Designing a minibinder against holo-[acyl-carrier-protein] synthase

The target is the holo-[acyl-carrier-protein] synthase of Levilactobacillus brevis, an enzyme that attaches a phosphopantetheine arm to acyl carrier protein. The binding site is largely helical and combines basic side chains with nonpolar ones.

Target sequence: MIYGTGIDITDLKRVQRVVERQPRFLTKVLTPNERVDYQKLSGQRALEFIAGRWSAKESYSKAMGTGIGATVTFQDIEIRDNDAGRPVVRRQPFGGIAHVSISHTETVVMTQVILERGNESW

Starting binder, 63 residues: DIKKRVLISVGEEIAKNPSEEALKIAFNVLKKYFGEDKAKEMVQFLRDSGGDKNMFYAVFVYN

Backbone model:
Amino acid sequence: MIYGTGIDITDLKRVQRVVERQPRFLTKVLTPNERVDYQKLSGQRALEFIAGRWSAKESYSKAMGTGIGATVTFQDIEIRDNDAGRPVVRRQPFGGIAHVSISHTETVVMTQVILERGNESW
Amino acid sequence: DIKKRVLISVGEEIAKNPSEEALKIAFNVLKKYFGEDKAKEMVQFLRDSGGDKNMFYAVFVYN
Repeated sequence: MIYGTGIDITDLKRVQRVVERQPRFLTKVLTPNERVDYQKLSGQRALEFIAGRWSAKESYSKAMGTGIGATVTFQDIEIRDNDAGRPVVRRQPFGGIAHVSISHTETVVMTQVILERGNESW
Repeated sequence: DIKKRVLISVGEEIAKNPSEEALKIAFNVLKKYFGEDKAKEMVQFLRDSGGDKNMFYAVFVYN
């Protein structure tokens, strides 16, 4: 059963300006493990990474119906690539299954999160 | 408490209208509560993010 869905579109240039002027954006948005992943990247790939994780966590909060704030924080959601290079939700506040998809152009990133509740809810 | 409510309110208003006129008003409010240097930093962030309130809150409101 689908519990919720969320989508987000984020401008890469906005994220670039924010990260350049306020590096705290990285530490606020990324978990320690995600920061390790980020640090292996450079240039456009690093920009796409932080924008993708930001956007995916926005999509996640929309799927939850709560937004991000005092109850659910960016640090409560961890998204890392699996061995095939696909993003997977590794840690989250939701008790069911989270699916994430991340795509980008040269100028924007688009993400979707789908939250499913398992049969055990019965 | 009051400082957090001010930041949330500024974020909401700038998200509705990210004009330079609105940013000038926001600067004066932020200067009152946070001082001139911090207010300049916050307004520049609002400019850089295109008035994205969630980015603003991520940096300046949430721990």

All structures here are computed, and outcomes reflect predicted interface quality rather than measured affinity. Each mutant is compared with the reference, the best design up to that point.

Initially, binder helix 3 faces target R17, V18, R21, Q22 and R24. Binder helix 4 meets target Q22, F25, W54, E58 and F74, and the loop after it reaches target K28, I68 and G69.

Mutant 1 carries S9A and P18F, and its predicted affinity is higher than that of the starting reference. Neither position, in binder helix 1 and a loop respectively, keeps a steady target contact before or after. Binder D48 gains packing against target V18, so the benefit may be indirect, perhaps because alanine favors a helix. Both edits are kept.

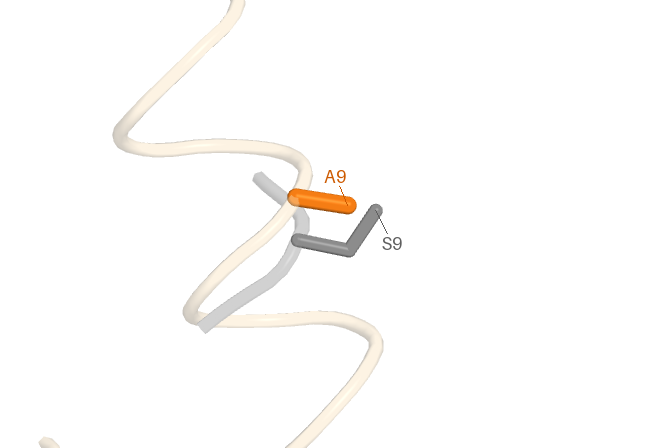
The S9A edit, with no target residue near enough to draw; close-ups show old side chains in gray, new ones in orange and target residues in blue. Dashes in these pictures mark polar contacts in a single prediction; the text follows the consensus of the predictions, so the two can differ.

In the presence of D48A, Y62F and N63Q, predicted binding appears about the same. Binder A48 loses the salt bridge to target R21 but retains the backbone hydrogen bond to R17. Binder F62, lacking a hydroxyl, loses the hydrogen bond to the target I68 backbone, while position 63 stays peripheral. New contacts with target R14 and Q22 may offset these losses. The reference stands.

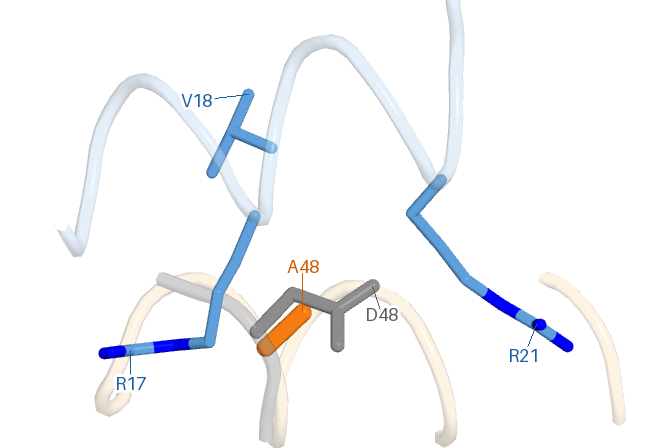
D48A beside target R17, V18 and R21.

Combining I25K, K38Y and Y62H is likely an improvement in modelled binding. K38Y, in helix 3, removes a positive charge near target R24, plausibly relieving repulsion. Binder H62 preserves the hydrogen bonds to target K28 and I68 with a smaller ring, though it no longer packs against G69. Binder position 25 has no steady target contact. The credit cannot be divided, and all three edits enter the reference.

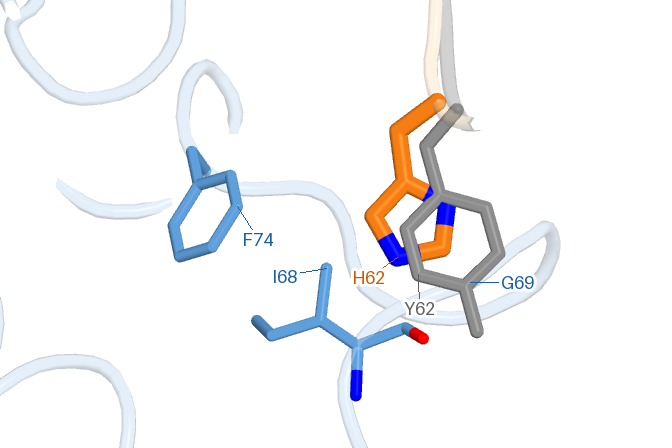
Y62H with target I68, G69 and F74.

Once E41L, S49W and H62I are introduced, the predicted interaction weakens sharply, and no reliable pose emerges. Leucine cannot reproduce the hydrogen bond to target Q22 or the salt bridge to R24 made by binder E41. Isoleucine removes the polar ring beside target I68, and tryptophan adds bulk where serine only grazed target R14 and V18. Any of these could be responsible.

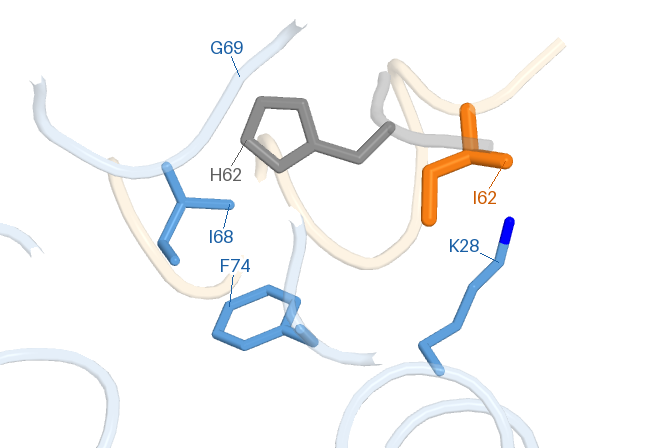
H62I laid onto the reference pose, near target K28, I68, G69 and F74.

Following R5E and A22G, the binder is expected to bind less tightly. These positions, in binder helices 1 and 2, have no steady target contacts, so the interface offers no explanation. Glycine may destabilize its helix, or the charge reversal may disturb the fold.

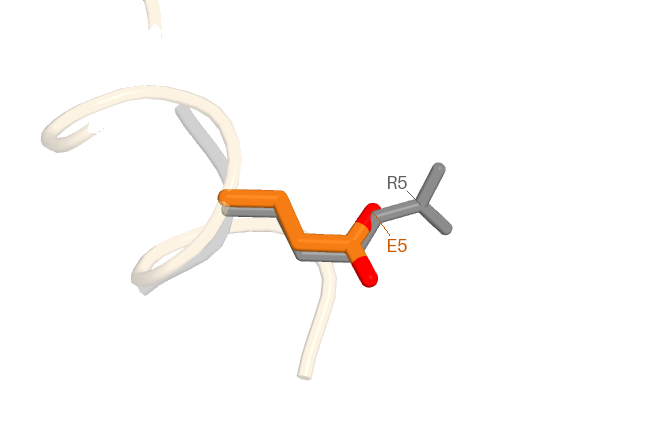
R5E, with no target residue close enough to show.

The binder bearing D48E, M55F and V59Y is predicted to engage the target far less tightly, and its placement is uncertain. In the reference, binder M55 packs against target F25 and W54, and binder V59 against F25. Two aromatic rings may overfill this patch, although the longer acid at binder position 48 could also contribute.

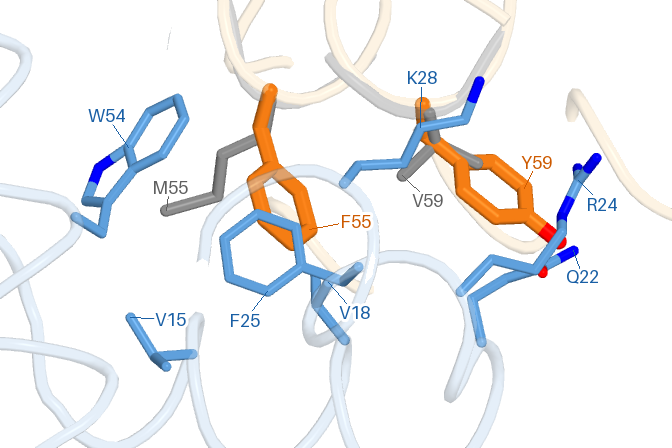
V59Y and M55F on the reference pose, among target V18, Q22, F25 and W54.

With F45I, D52E and V59F, computed affinity is much lower. Binder F59 spreads across target V18, Q22, R24, F25 and K28, and loop residue E52 reaches target R14. However, binder I45 lacks the phenylalanine's contact with target V18, and binder E41, Q44 and D48 lose contacts with target Q22, R21 and R17, respectively. The new ring may be displacing helix 3, trading established contacts for less useful ones.

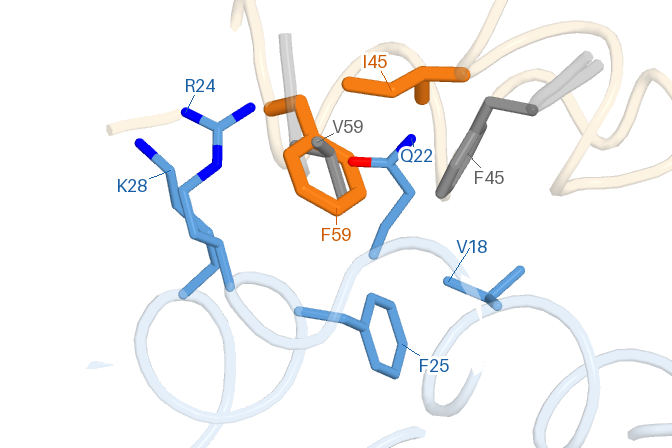
V59F and F45I with target V18, Q22, R24, F25 and K28.

In the presence of D48Y, A58E and V59E, modelled binding appears greatly diminished, with no dependable pose. Binder A58 had rested against target W54 and F74, and binder V59 against target F25. Burying carboxylates against aromatic rings is probably costly, and tyrosine at binder position 48 cannot form the salt bridge to target R21.

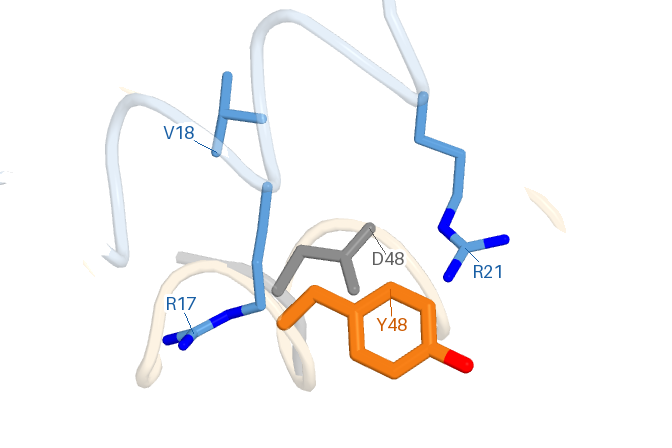
D48Y placed on the reference pose beside target R17, V18 and R21.

The set S19T, Y57N and F60Y is likely an improvement in predicted binding. Binder F60, in helix 4, only brushed target Q22 and R24, whereas tyrosine adds a hydroxyl and hydrogen-bonds to Q22. That bond is a plausible source of the gain, though it is not tested alone. Binder positions 19 and 57 have no steady target contacts. All three edits are carried forward.

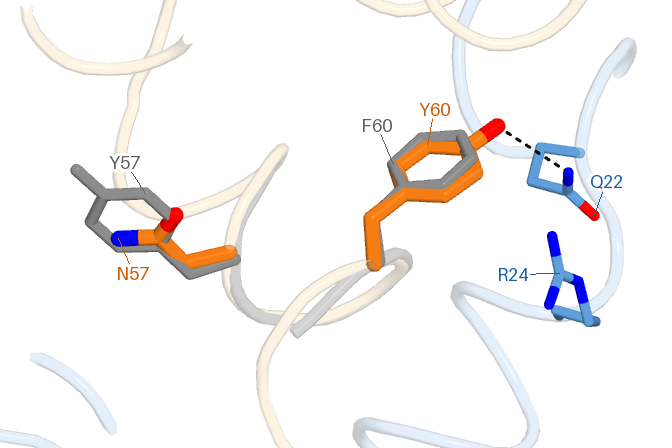
F60Y and Y57N, with target Q22 and R24.

Once D48T, V59P and Y60H are introduced, the computed interaction weakens greatly, leaving no trustworthy pose. Proline lacks a backbone amide hydrogen and may distort helix 4 where binder V59 meets target Q22 and F25. Histidine may be too short to reach Q22, and threonine removes the charge paired with target R21.

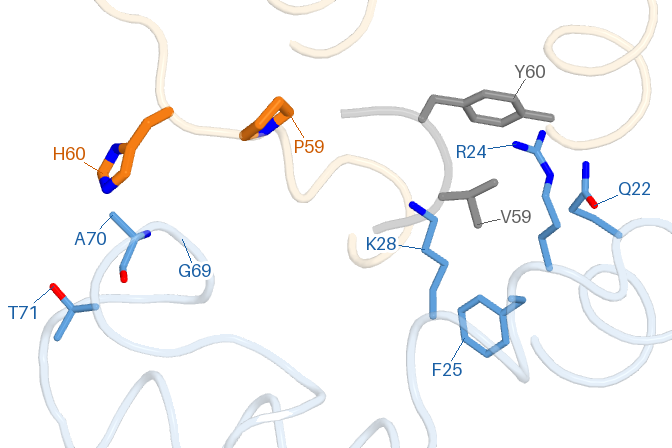
V59P and Y60H overlaid on the reference pose, near target Q22, R24, F25 and K28.

Following D48E, V59I and Y60F, the binder is expected to bind much less tightly, conservative as the edits are. Binder E48 keeps the salt bridge to target R21 but stops packing against R17 and V18, and binder F60 loses the hydrogen bond to target Q22. Binder I59 additionally touches target R24, while binder M55 leaves target F25 and contacts R14. Small changes in shape seem enough to shift the fit.

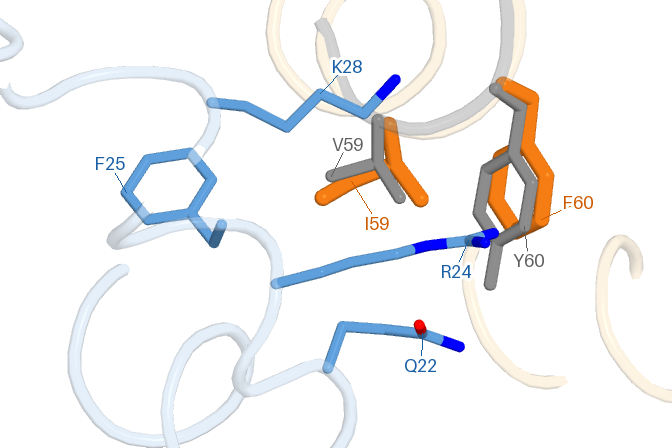
V59I and Y60F beside target Q22, R24, F25 and K28.

The binder bearing S49F and H62R is predicted to engage the target far less tightly, without a well-defined pose. Phenylalanine may crowd the edge of helix 3 near target R14 and V18. Arginine replaces the compact ring beside target I68 with a long cation, which nearby target lysines could repel.

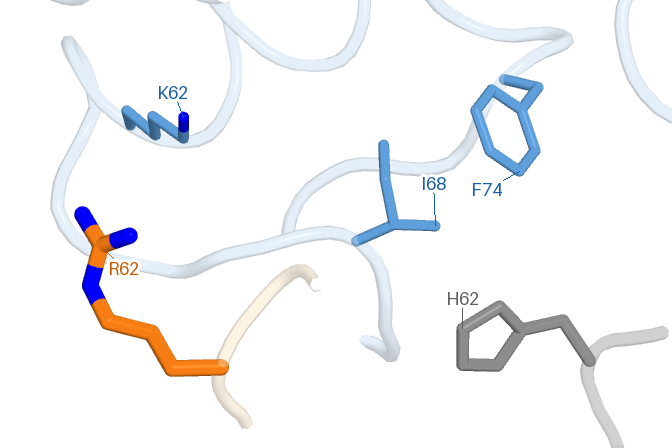
H62R on the reference pose, with target K62, I68 and F74.

For G50D, N54E and M55Q, predicted affinity is much lower and the pose is unresolved. Binder N54 had hydrogen-bonded to target E58, so glutamate there would bring two acids together. Glutamine puts a polar amide where binder M55 covered target F25 and W54, and replacing binder G50 may restrict the loop between helices 3 and 4.

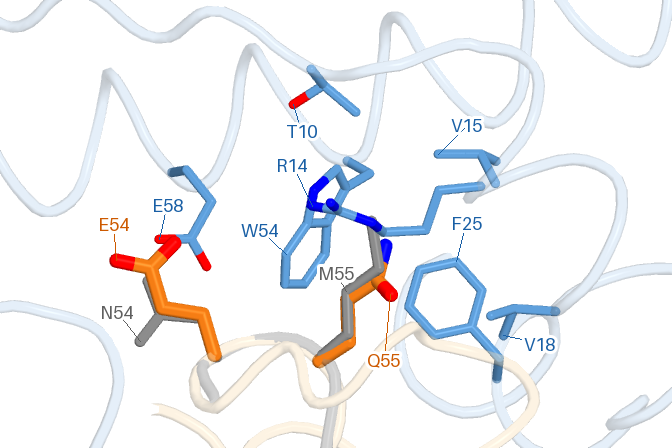
M55Q and N54E among target R14, F25, W54 and E58.

In the presence of S49T, N54R and V59A, computed binding appears strongly diminished. Binder R54 forms a salt bridge with target E58 but also approaches the like charge of target K62. Binder A59 gives up the valine's packing against target Q22 and F25. The new salt bridge and added contacts with target R14, including a backbone hydrogen bond from binder T49, evidently do not compensate.

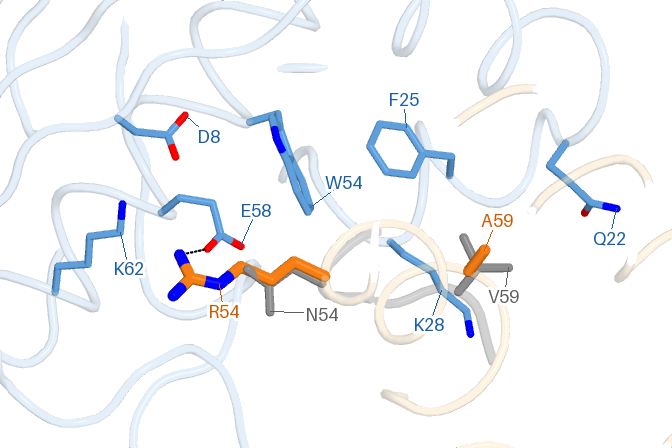
N54R and V59A with target Q22, F25, W54, E58 and K62.

Combining D48E, D52Y and N63E is likely a major setback for modelled binding, and no convincing pose is found. Binder loop positions 52 and 63 had little or no target contact. Suspicion falls on lengthening binder D48, which fits against target R17, V18 and R21, but loop effects cannot be excluded.

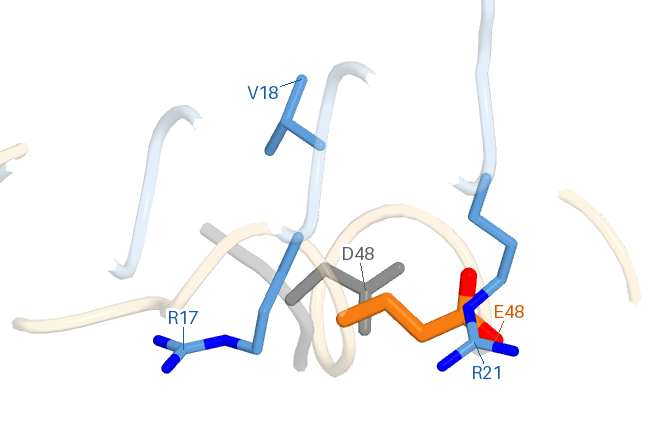
D48E superimposed on the reference pose at target R17, V18 and R21.

Once E41D and G50N are introduced, the predicted interaction weakens markedly. Binder D41 still hydrogen-bonds to target Q22 but, being one methylene shorter, loses the salt bridge to R24. Binder N50 gains a hydrogen bond to target R17, possibly at the cost of a loop conformation that suits glycine.

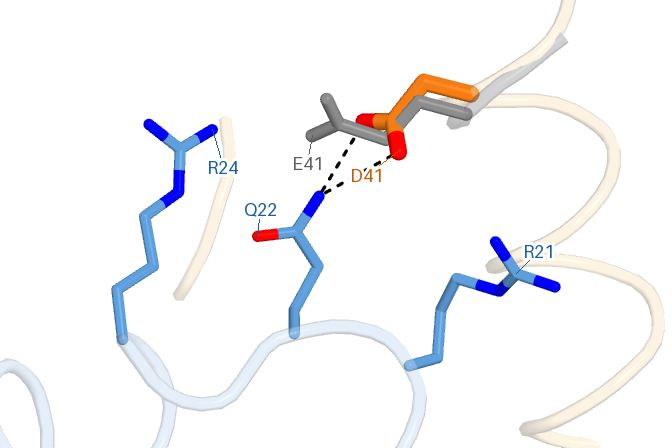
E41D next to target R21, Q22 and R24.

Following D48E and N54F, the binder is expected to bind far less tightly, and its position cannot be established. Phenylalanine cannot supply the hydrogen bond from binder position 54 to target E58. D48E again accompanies a large decline, but never appears alone.

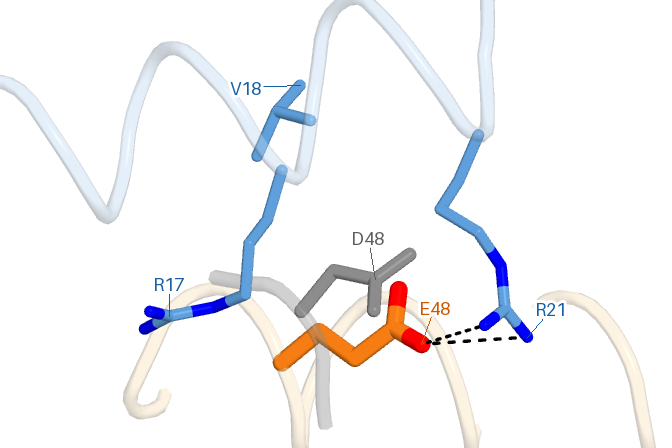
D48E with target R17, V18 and R21.

The binder bearing N54Y and H62Q is predicted to engage the target much less tightly. Binder Q62 retains the histidine's contacts with target K28 and I68. Binder Y54 still packs against target W54 but loses the hydrogen bond to E58, making N54Y the likelier cause.

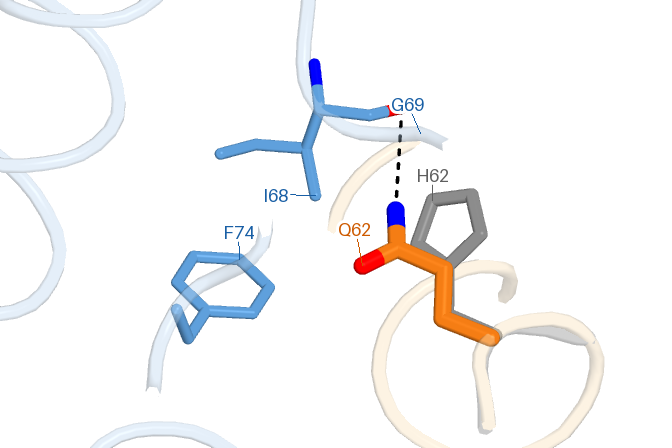
H62Q near target I68, G69 and F74.

With S49D, G50Q and V59Y, computed affinity is far lower, and no secure pose results. The first two edits alter the end of helix 3 and the adjoining loop near target R14. The third puts a large ring where valine fitted against target Q22 and F25, and may crowd that surface.

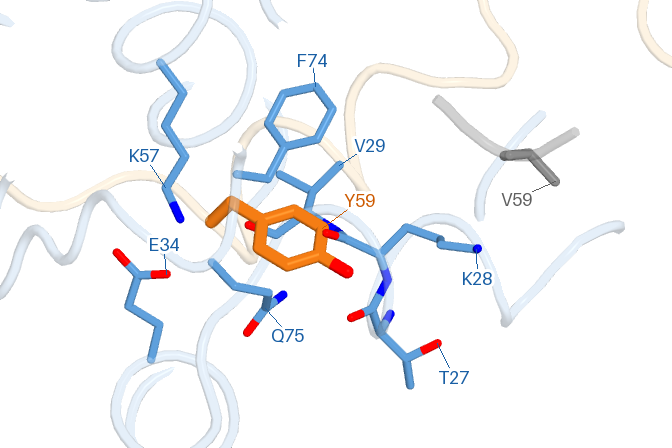
V59Y laid onto the reference pose, with target residues including K28, V29 and F74.

The best design overall is mutant 9, which carries S9A, P18F, S19T, I25K, K38Y, Y57N, F60Y and Y62H. It is predicted to bind far better than the starting design, with a confidently modelled interface.

Final binder: DIKKRVLIAVGEEIAKNFTEEALKKAFNVLKKYFGEDYAKEMVQFLRDSGGDKNMFNAVYVHN

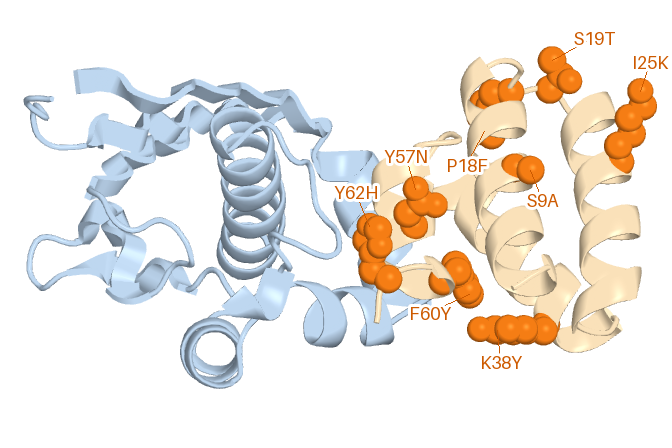
The final complex, with the target in pale blue, the binder in pale orange and side chains that differ from the start as orange spheres.

Because the edits come in groups, the preferences at individual positions remain inferences. On binder helix 3, the predictions favor E41, long enough to link target Q22 and R24, with F45 against target V18 and Q22, Q44 against target R21, and a neutral residue at position 38. Binder D48 fits target R17, V18 and R21. Alanine is tolerated there in one combination, whereas every mutant with glutamate fares poorly.

On helix 4, the predictions favor a small hydrogen-bonding N54 facing target E58, and modest nonpolar side chains, M55, A58 and V59, against target F25, W54 and F74. Binder Y60 offers a hydrogen bond to target Q22, and H62 holds the loop against target K28 and I68, although phenylalanine and tyrosine also serve there. The predictions disfavor charge or bulk on the aromatic patch, any of the tested replacements for binder V59, and enlargement of binder S49 or G50. Extra contacts with target R14 bring no predicted net gain in any mutant that makes them.